Side-chain preferences of a nanobody against a bacterial adenylyltransferase

The chemical problem at this site is to match a mixed surface, on which loops and helices present acidic, basic and nonpolar side chains close together. Any polar group that a binder covers gives up water and needs a new partner in return. The target is a probable nicotinate-nucleotide adenylyltransferase from bacteria, and the binder is a nanobody of 119 residues. All structures and effects on binding are computed rather than measured, and may be mistaken.

Target sequence: MYQLQQAIGLLGGTFDPIHFGHLRTALELYQALELAEVRLIPCFQPVHRKLPVASPKHRLAMVQAAIIDEPALKVDDCEIQRKGPSYTIDTLEALHKKLPDTPLCLIMGIDALLGFPSWHRWEDILTLAHLVVAHRPHYQLPQTGIVAQLLKQRLKHNFSAIHECMAGNIILHPVTALDISATDIRKQIAMGRNPRYLLPSAVYQYIEKHGVYSISRI

Starting nanobody: QVQLQESGGGLVQAGGSLRLSCAASGFPIVHYRMGWYRQAPGKEREFVAWILGSRVTKYADSVKGRFTISRDNAKNTVYLQMNSLKPEDTAVYYCARPGGARQGGLRYWGQGTQVTVSS

Computed backbone of the complex, before any changes:
């Protein structure tokens, strides 16, 4: 217990299905912030959304297929194994018991940051993780309110802070903002359209082989 | 500028209790995993407990159920409540913070506080 390890990224999501929007964000932040890896964490049950169309088993398998050739990205099934509502604070607490010397970076989009104060035990999350916010160019940051105060207190322009302490900093970093949605992909597949170039071919091959979205009214 | 100052040690009868404090300066404890370690005469320093956030804790098997680590972020202070003390708990107790990933392995320790448990 003498030295912290290199920080890792955590990208939670439903991944119904995983697509290049997720993958580009994860890889670009891995590279820019010099993370040891980024873990993609499929939820079991999303807290604020409708139940996923694909099962947890299928969503996990699609993430695995998407990242098979990219050693910087890992999948972590801890939320699927835990079951129940997928609260981020529970994931962070469990990961810290397994990785007690590793700073955790919770990756989120700018829209998620704006809603962060509504998350279950959000203040505790800041004691267990850094926030790494995928920023869209030219997006206007809030000037008042809780999120504005958090940015004033915690925003760091030098990412070295995420490797030097366990939690509490916020990093904003621009990413390639691909306008890809899982909902649109599911709709295209249901209509018999080809989703090529929205997600990895291995993921689409999995979807076709198992009929994941083909028989439901999405 | 990072400093850790332990206090609250002393002589206590077996079965008694002590509360150790670790006042930190130069950094906010809320961002770090803070720990207690101890060293008995002629032995290597050993892990006692650590805390991260308000609820993530770990204890050495030898102290589970008897010791409780806690912290007060407003006072920038970590505590170790030690109950049901045994002569085997006699040691110098150190508060510690890990060094950053790129700081070359250096750790931050306090000067220690002596705990002596008499039979």
């Amino acid at each position: 217990m003498y030295q912290l390890q290199q920080a890792i990224g955590l990208l939670g999501g439903t991944f119904d299905p995983i697509h290049f929007g997720h993958l580009r964000t994860a890889l670009e932040l891995y590279q820019a912030l010099e993370l040891a890896e980024v873990r993609l964490i499929p939820c079991f049950q999303p807290v604020h959304r409708k139940l996923p169309v694909a099962s947890p088993k299928h969503r996990l398998a699609m993430v695995q297929a998407a990242i098979i050739d990219e050693p910087a990205l890992k999948v972590d099934d801890c939320e699927i194994q835990r079951k129940g509502p997928s609260y981020t604070i529970d994931t962070l607490e469990a990961l810290h018991k397994k990785l007690p010397d590793t700073p955790l970076c919770l990756i989120m989009g700018i829209d998620a940051l704006l809603g962060f104060p509504s998350w279950h035990r959000w203040e505790d999350i800041l004691t267990l993780a850094h926030l790494v916010v995928a920023h869209r160019p030219h997006y206007q940051l809030p000037q008042t309110g809780i999120v504005a105060q958090l940015l004033k207190q915690r925003l760091k322009h030098n990412f070295s802070a995420i490797h030097e302490c366990m939690a509490g900093n916020i990093i904003l970093h621009p990413v390639t903002a691909l306008d890809i949605s899982a909902t649109d992909i599911r709709k295209q597949i249901a209509m018999g359209r080809n989703p090529r170039y929205l997600l990895p071919s291995a993921v689409y091959q999995y979807i076709e082989k198992h009929g994941v979205y083909s028989i439901s009214r999405i | 500028q990072v400093q850790l100052q332990e206090s609250g040690g002393g002589l206590v009868q077996a079965g008694g209790s002590l509360r150790l404090s670790c006042a930190a300066s130069g950094f906010p404890i809320v961002h770090y995993r803070m720990g207690w370690y101890r060293q008995a005469p002629g032995k290597e320093r050993e892990f006692v407990a650590w805390i991260l956030g308000s609820r993530v804790t770990k204890y050495a098997d030898s102290v589970k159920g008897r010791f409780t680590i806690s912290r007060d972020n407003a006072k920038n202070t970590v505590y170790l409540q030690m109950n049901s003390l045994k002569p085997e708990d006699t040691a110098v107790y150190y508060c510690a913070r890990p060094g950053g990933a790129r700081q070359g392995g250096l750790r931050y320790w306090g000067q220690g506080t002596q705990v002596t448990v008499s039979s």

Numbering is sequential along each chain and follows no antibody scheme. CDR1, CDR2 and CDR3 are the nanobody's binding loops. Every mutation is in the binder, and each variant is built on, and compared with, the best design so far.

The series begins with Pro28→Asp + Pro98→Gly + Arg107→Ala. Pro28 in CDR1 has no stable contact, while in CDR3 Pro98 rests on target Tyr2 and Leu4, and Arg107 on Tyr2. When it comes to this combination, predicted binding gets worse. No reliable bound arrangement emerges, so contacts cannot assign the blame, although removing two prolines may loosen the loops.

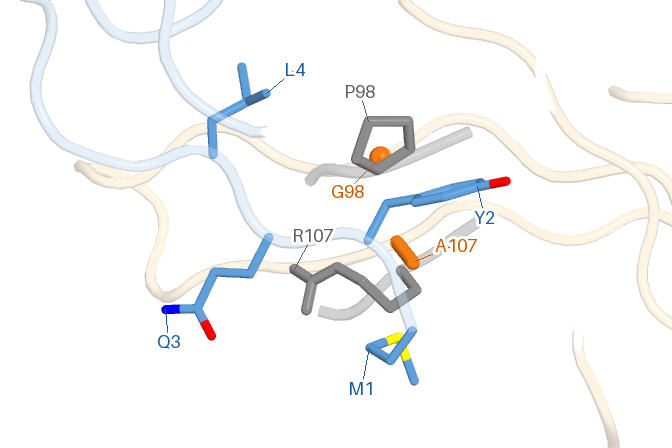
Pro98→Gly and Arg107→Ala beside target Met1 to Leu4, with old side chains gray, new ones orange and target residues blue. Each close-up shows one of several predicted models, with close polar atoms joined by dashes; a bond that most other predictions lack is treated as absent in the text.

Val30→Ser alters a CDR1 residue that lies against target Thr127. If this mutation is made, binding is predicted to be better, and it is carried forward. Serine only grazes target Thr127 and Ala167, but binder His31 gains a backbone hydrogen bond with Ala167, while binder Val56 leaves target Leu128. A smaller residue may let the neighbouring backbone settle closer.

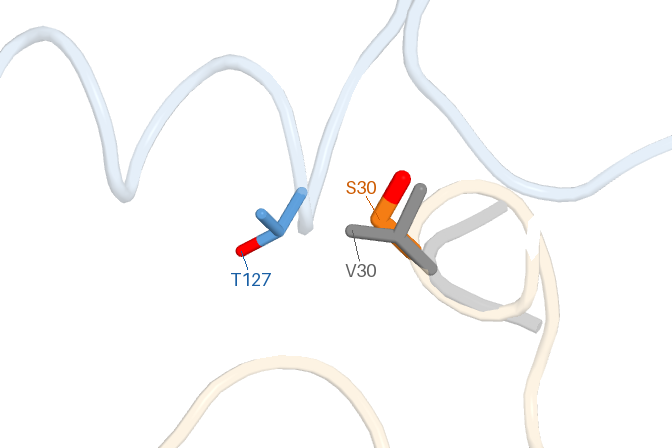
Val30→Ser beside target Thr127.

Arg33→Leu replaces a CDR1 arginine that forms a salt bridge with target Asp101 and a hydrogen bond to the backbone of target Pro100. The variant is predicted to leave the binder far less able to bind. Its placement becomes uncertain, plausibly because leucine can supply neither polar interaction.

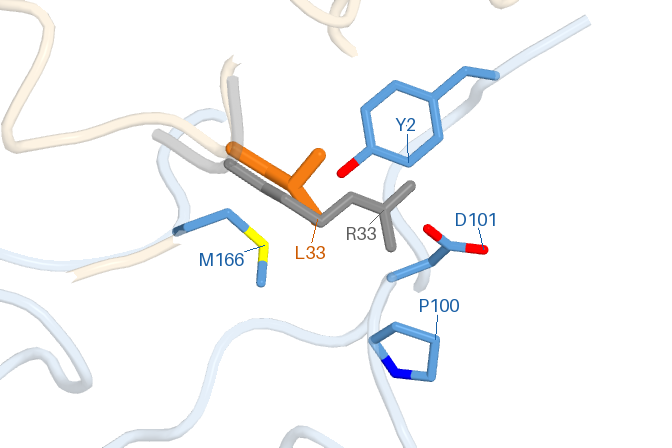
Arg33→Leu with target Tyr2, Pro100, Asp101 and Met166.

Ser30→Lys changes the serine that brushes target Thr127 and Ala167. If it is applied, binding is expected to go down sharply. Although binder Val56 regains target Leu128, the lysine lies near target Arg154, and repulsion between the two positive charges is the likely cost.

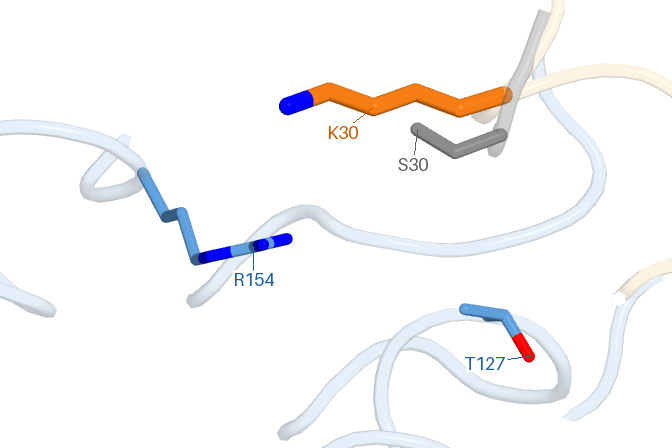
Ser30→Lys with target Thr127 and Arg154.

Leu106→Lys concerns a CDR3 residue with no persistent target contact. If it is introduced, the computed verdict is improvement, and the lysine is retained alongside Ser30. It makes no persistent contact in this variant either, so the contacts leave the gain unexplained.

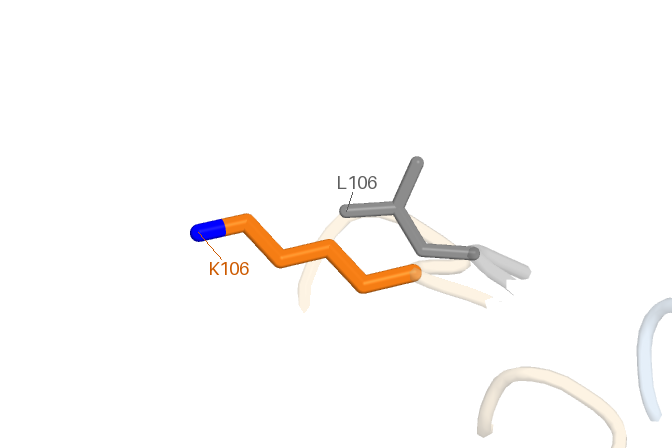
Leu106→Lys, with no target residue near enough to draw.

Gly100→Asp adds a charged side chain where the CDR3 backbone hydrogen-bonds to target Gln3. The prediction reads as a probable large loss in affinity. The binder has no well-defined position on the target, perhaps because the loop needs the small size or backbone freedom of glycine.

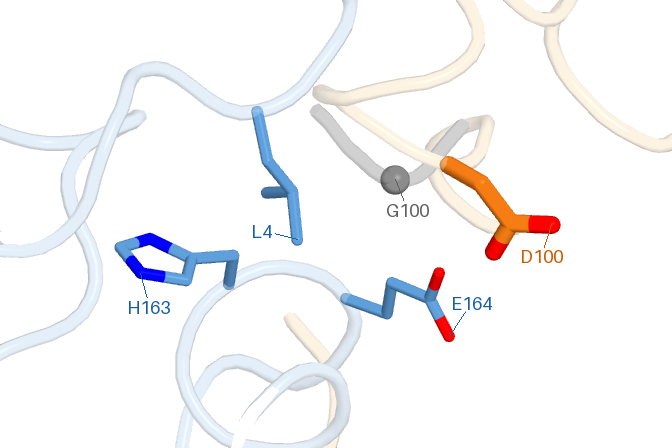
Gly100→Asp with target Leu4, His163 and Glu164.

Gly99→Leu alters the adjacent glycine, whose backbone pairs with those of target Tyr2 and Leu4. In this case, modelled binding stays about where it was, and glycine is kept. Leucine preserves the pairing and leans on target Gln3, to which the backbone of binder Gln103 also gains a hydrogen bond. The pairing probably matters more than the side chain.

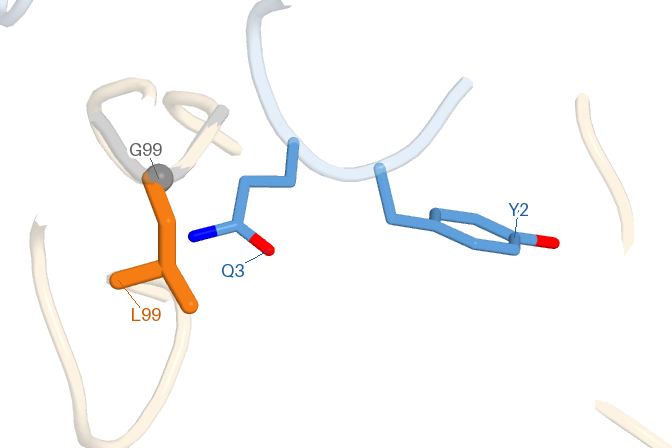
Gly99→Leu with target Tyr2 and Gln3.

His31→Trp enlarges a CDR1 ring that fits against target Cys165, Ala167 and Gly168 while its backbone pairs with Met166 and Ala167. With this mutation, binding is predicted to be much poorer. Tryptophan keeps only the Cys165 packing and the Met166 bond. Elsewhere, binder Tyr37 loses target Tyr2, and binder Val56 regains target Leu128. The larger ring seems to fit this target loop badly.

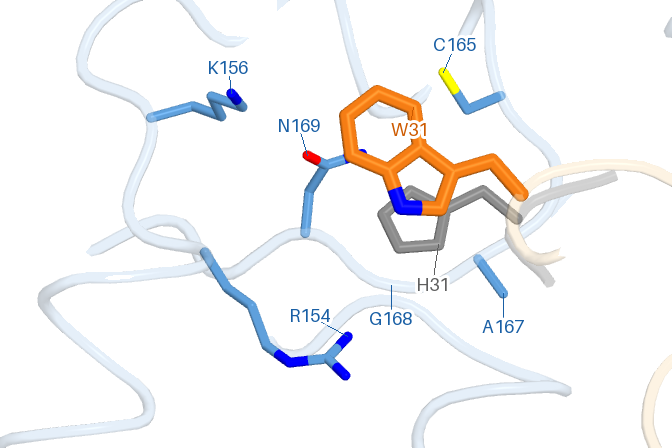
His31→Trp with target Arg154, Cys165, Ala167 and Gly168.

Arg55→Ser + Gln103→Leu + Arg107→Ala spans two loops. Arg55 in CDR2 presses against the like-charged target Arg121. In CDR3, Gln103 has no lasting contact, and Arg107 touches target Met1 and Tyr2 and hydrogen-bonds to the Tyr2 backbone. The variant is predicted to leave the binder better able to bind, and all three mutations are carried forward. Ser55 hydrogen-bonds to target Glu93, Leu103 stays free, and Ala107 keeps only the Tyr2 packing. Relief of repulsion is one possible reason, but this variant cannot separate the contributions.

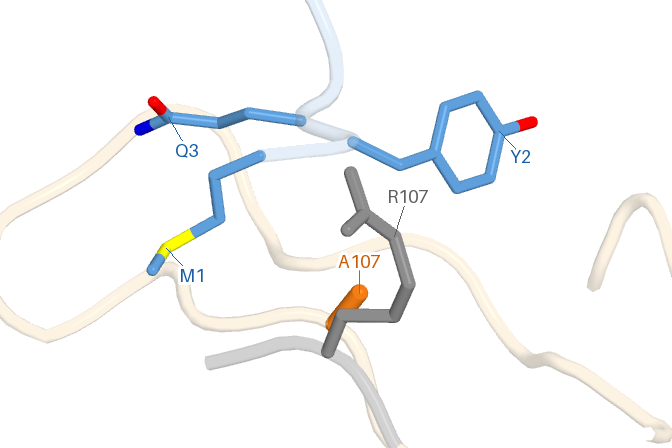
Arg107→Ala with target Met1, Tyr2 and Gln3.

Arg33→Lys + Ser54→Thr + Arg102→Leu involves all three loops. Arg33 now engages target Tyr2 as well as Pro100 and Asp101, and Ser54 skims target Arg121, Asp124 and Thr127. Arg102 forms a salt bridge and a hydrogen bond with target Glu34, and contacts His163 and Glu164. If these mutations are applied, binding is expected to go down. Lys33 keeps Pro100 and Asp101 but loses Tyr2, and Thr54 still skims Asp124 and Thr127. Leu102 rests on target Ser160 and His163 and keeps its backbone bond to Glu164, but loses Glu34. The loss of either arginine could be responsible.

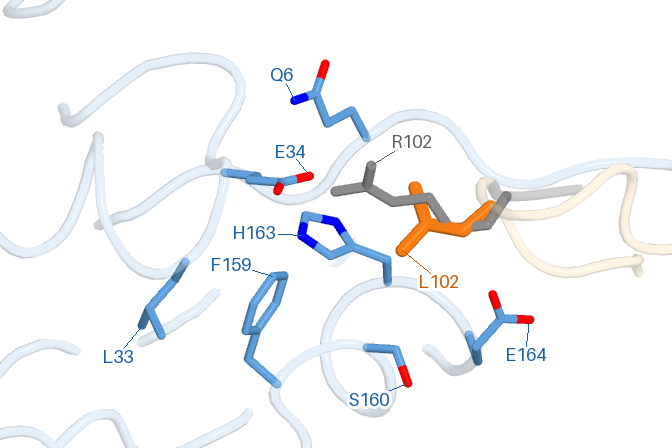
Arg102→Leu with target Glu34, Ser160, His163 and Glu164.

Leu52→Tyr changes a CDR2 residue nestled among target His96, Leu128 and Met166. If it is introduced, the computed verdict is severe impairment. No dependable complex is obtained, and the likely reason is that this largely nonpolar patch cannot accommodate a longer, rigid ring with a hydroxyl.

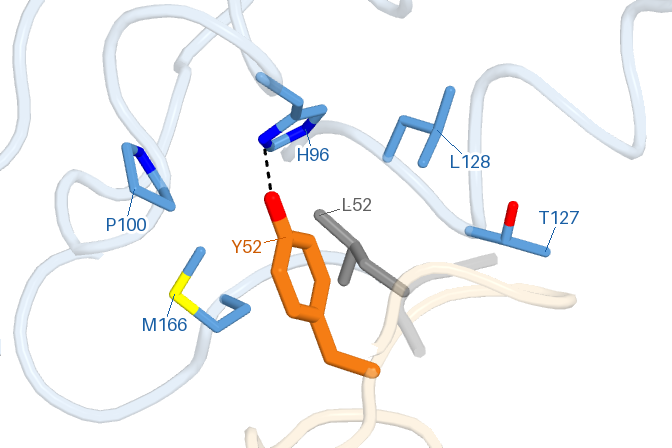
Leu52→Tyr with target His96, Leu128 and Met166.

Lys58→Asp reverses a CDR2 charge that has no regular partner on the target. The prediction suggests no real difference in affinity, and lysine stays. Aspartate also finds no partner, consistent with a position outside the interface.

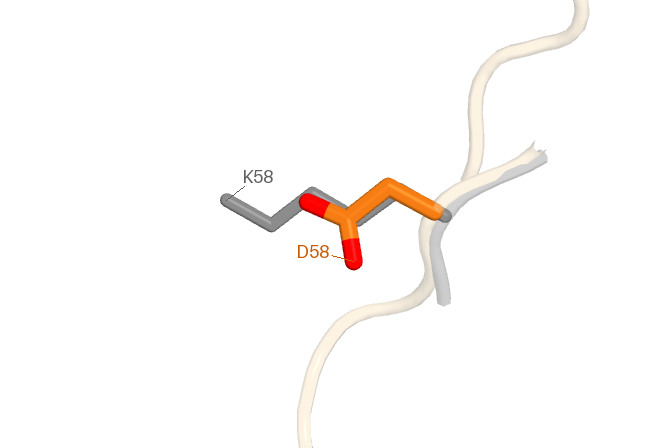
Lys58→Asp, with no target residue near enough to draw.

His31→Thr removes the ring that lies on target Cys165, Ala167 and Gly168. When it comes to this mutation, predicted binding gets far worse. Threonine keeps the backbone pairing and the Ala167 packing, but loses Cys165, Gly168 and the side-chain hydrogen bond to the Ala167 backbone. New contacts from binder Arg33 to target Tyr2 and from binder Ala101 to target Leu4 do not compensate. Taken with the tryptophan result, this suggests that the site selects histidine's particular shape and polarity.

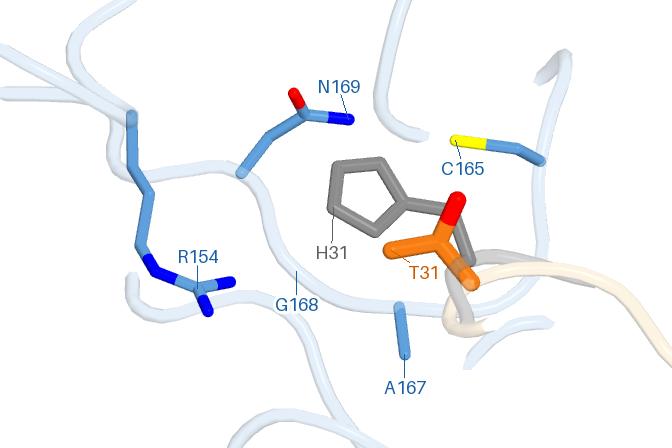
His31→Thr with target Cys165, Ala167 and Gly168.

His31→Arg + Arg33→Tyr + Ala101→Gly changes that histidine, the arginine that holds target Tyr2, Pro100 and Asp101, and a CDR3 alanine. The alanine touches target Gln5 and His163 and bonds through its backbone to Gln3 and His163. If these mutations are made, binding is expected to be far poorer. The binder cannot be placed with confidence. Earlier single mutations make both CDR1 changes suspect, while the effect of Gly101 remains unknown.

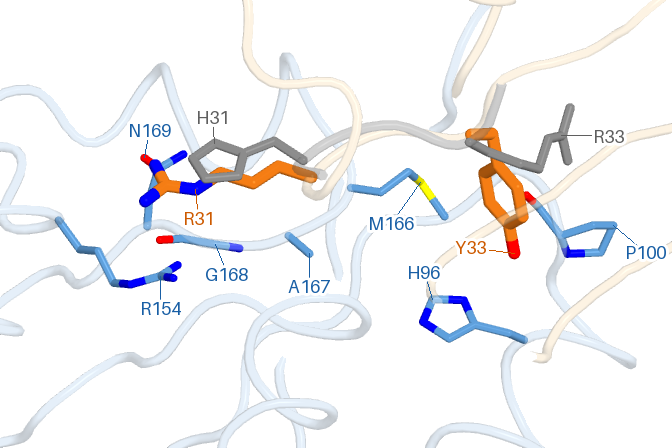
Arg33→Tyr and His31→Arg, laid onto the earlier design's pose, with target Pro100, Arg154, Met166 and Ala167.

Ser55→Arg restores the starting residue in place of the serine bonded to target Glu93. The variant is predicted to leave the binder about as able to bind, and serine is kept. Arginine again meets target Arg121, and binder Ala101 loses its bond to target Gln3. Repulsion here therefore seems cheap, and its relief is unlikely to explain the earlier gain alone.

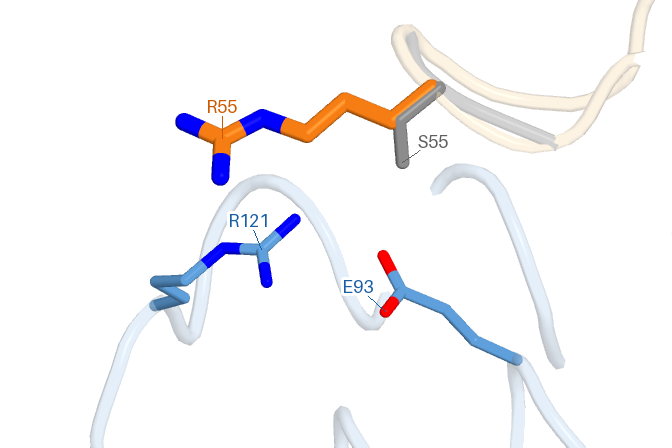
Ser55→Arg with target Glu93 and Arg121.

Leu103→Gln likewise restores a starting residue, at a position without lasting contact. If it is applied, binding is expected to stay flat, and leucine remains. Glutamine does not engage the target either. The two reversions point indirectly to Arg107→Ala as the source of the earlier gain, although no variant tests it alone.

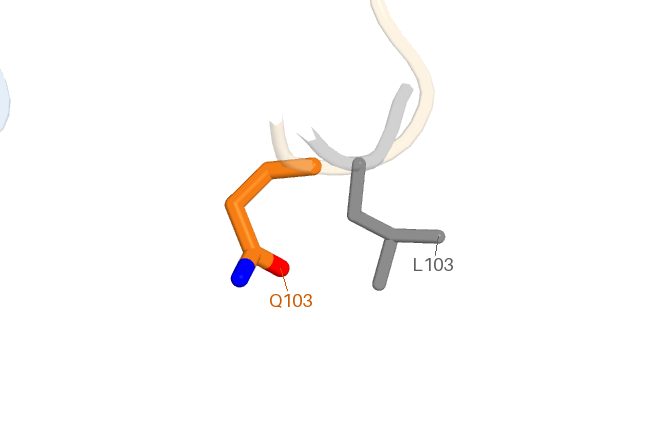
Leu103→Gln, with no target residue near enough to draw.

Arg33→His + Gly53→Asp + Ser54→Asp replaces the arginine paired with target Asp101 and two CDR2 residues. Gly53 lightly touches target Thr127 and Leu128, and Ser54 skims Arg121, Asp124 and Thr127. If the set is introduced, the computed verdict is severe impairment. No trustworthy bound structure results. Histidine probably cannot sustain the salt bridge, and the aspartates may crowd the surface or repel target Asp124, but these effects are not separated.

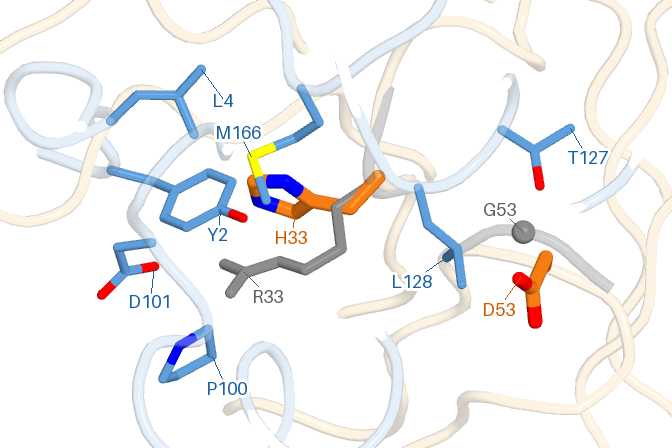
Arg33→His and Gly53→Asp, laid onto the earlier design's pose, with target Pro100, Asp101, Thr127 and Leu128.

Gly100→Phe puts a ring on the CDR3 residue whose backbone bonds to target Gln3. The prediction reads as a probable large loss in affinity. Phenylalanine lies against target Leu4, Glu164 and Cys165, but the Gln3 bond disappears. Binder Ala101 trades its bonds to target Gln3 and His163 and its Gln5 contact for packing on Gln3 and backbone pairing with Leu4. As may be the case with aspartate, a side chain here seems to displace the loop.

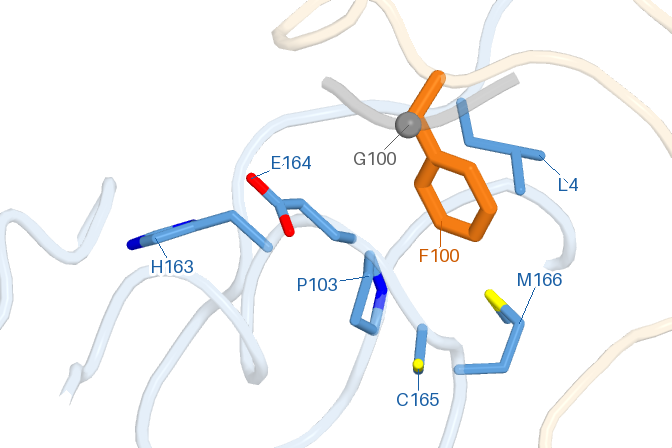
Gly100→Phe with target Leu4, His163, Glu164 and Cys165.

The best design overall carries Val30→Ser + Arg55→Ser + Gln103→Leu + Leu106→Lys + Arg107→Ala. It is predicted to bind far better than the start, with a confidently modelled interface in which Lys106 now touches target Met1.

Final nanobody: QVQLQESGGGLVQAGGSLRLSCAASGFPISHYRMGWYRQAPGKEREFVAWILGSSVTKYADSVKGRFTISRDNAKNTVYLQMNSLKPEDTAVYYCARPGGARLGGKAYWGQGTQVTVSS

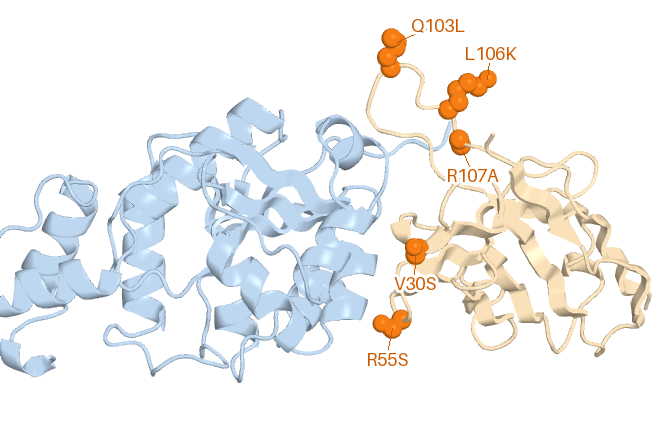
The whole final complex, with the target pale blue, the binder pale orange and side chains that differ from the start as orange spheres.

The predictions favor a binder anchored by histidine at 31 against the target loop from Cys165 to Gly168, arginine at 33 reaching target Tyr2, Pro100 and Asp101, and leucine at 52 among target His96, Leu128 and Met166. They also favor a CDR3 whose backbone at 99 to 101 hydrogen-bonds to the target's N-terminal segment and His163, with glycine at 100. Binder Pro98 and Arg102 appear worth keeping, though the evidence comes from combined mutations, while binder Tyr32, Trp50 and Val56 supply packing that no variant tests.

Around this core, the predictions prefer a small residue at 30, lysine at 106 and, less certainly, alanine at 107, and they tolerate the alternatives tried at 55, 58, 99 and 103. They disfavor positive charge at 30, a larger or smaller substitute for histidine at 31, loss of the basic side chain at 33, a bulky ring at 52, and acidic or bulky side chains at 100, even when the bulk adds new contacts.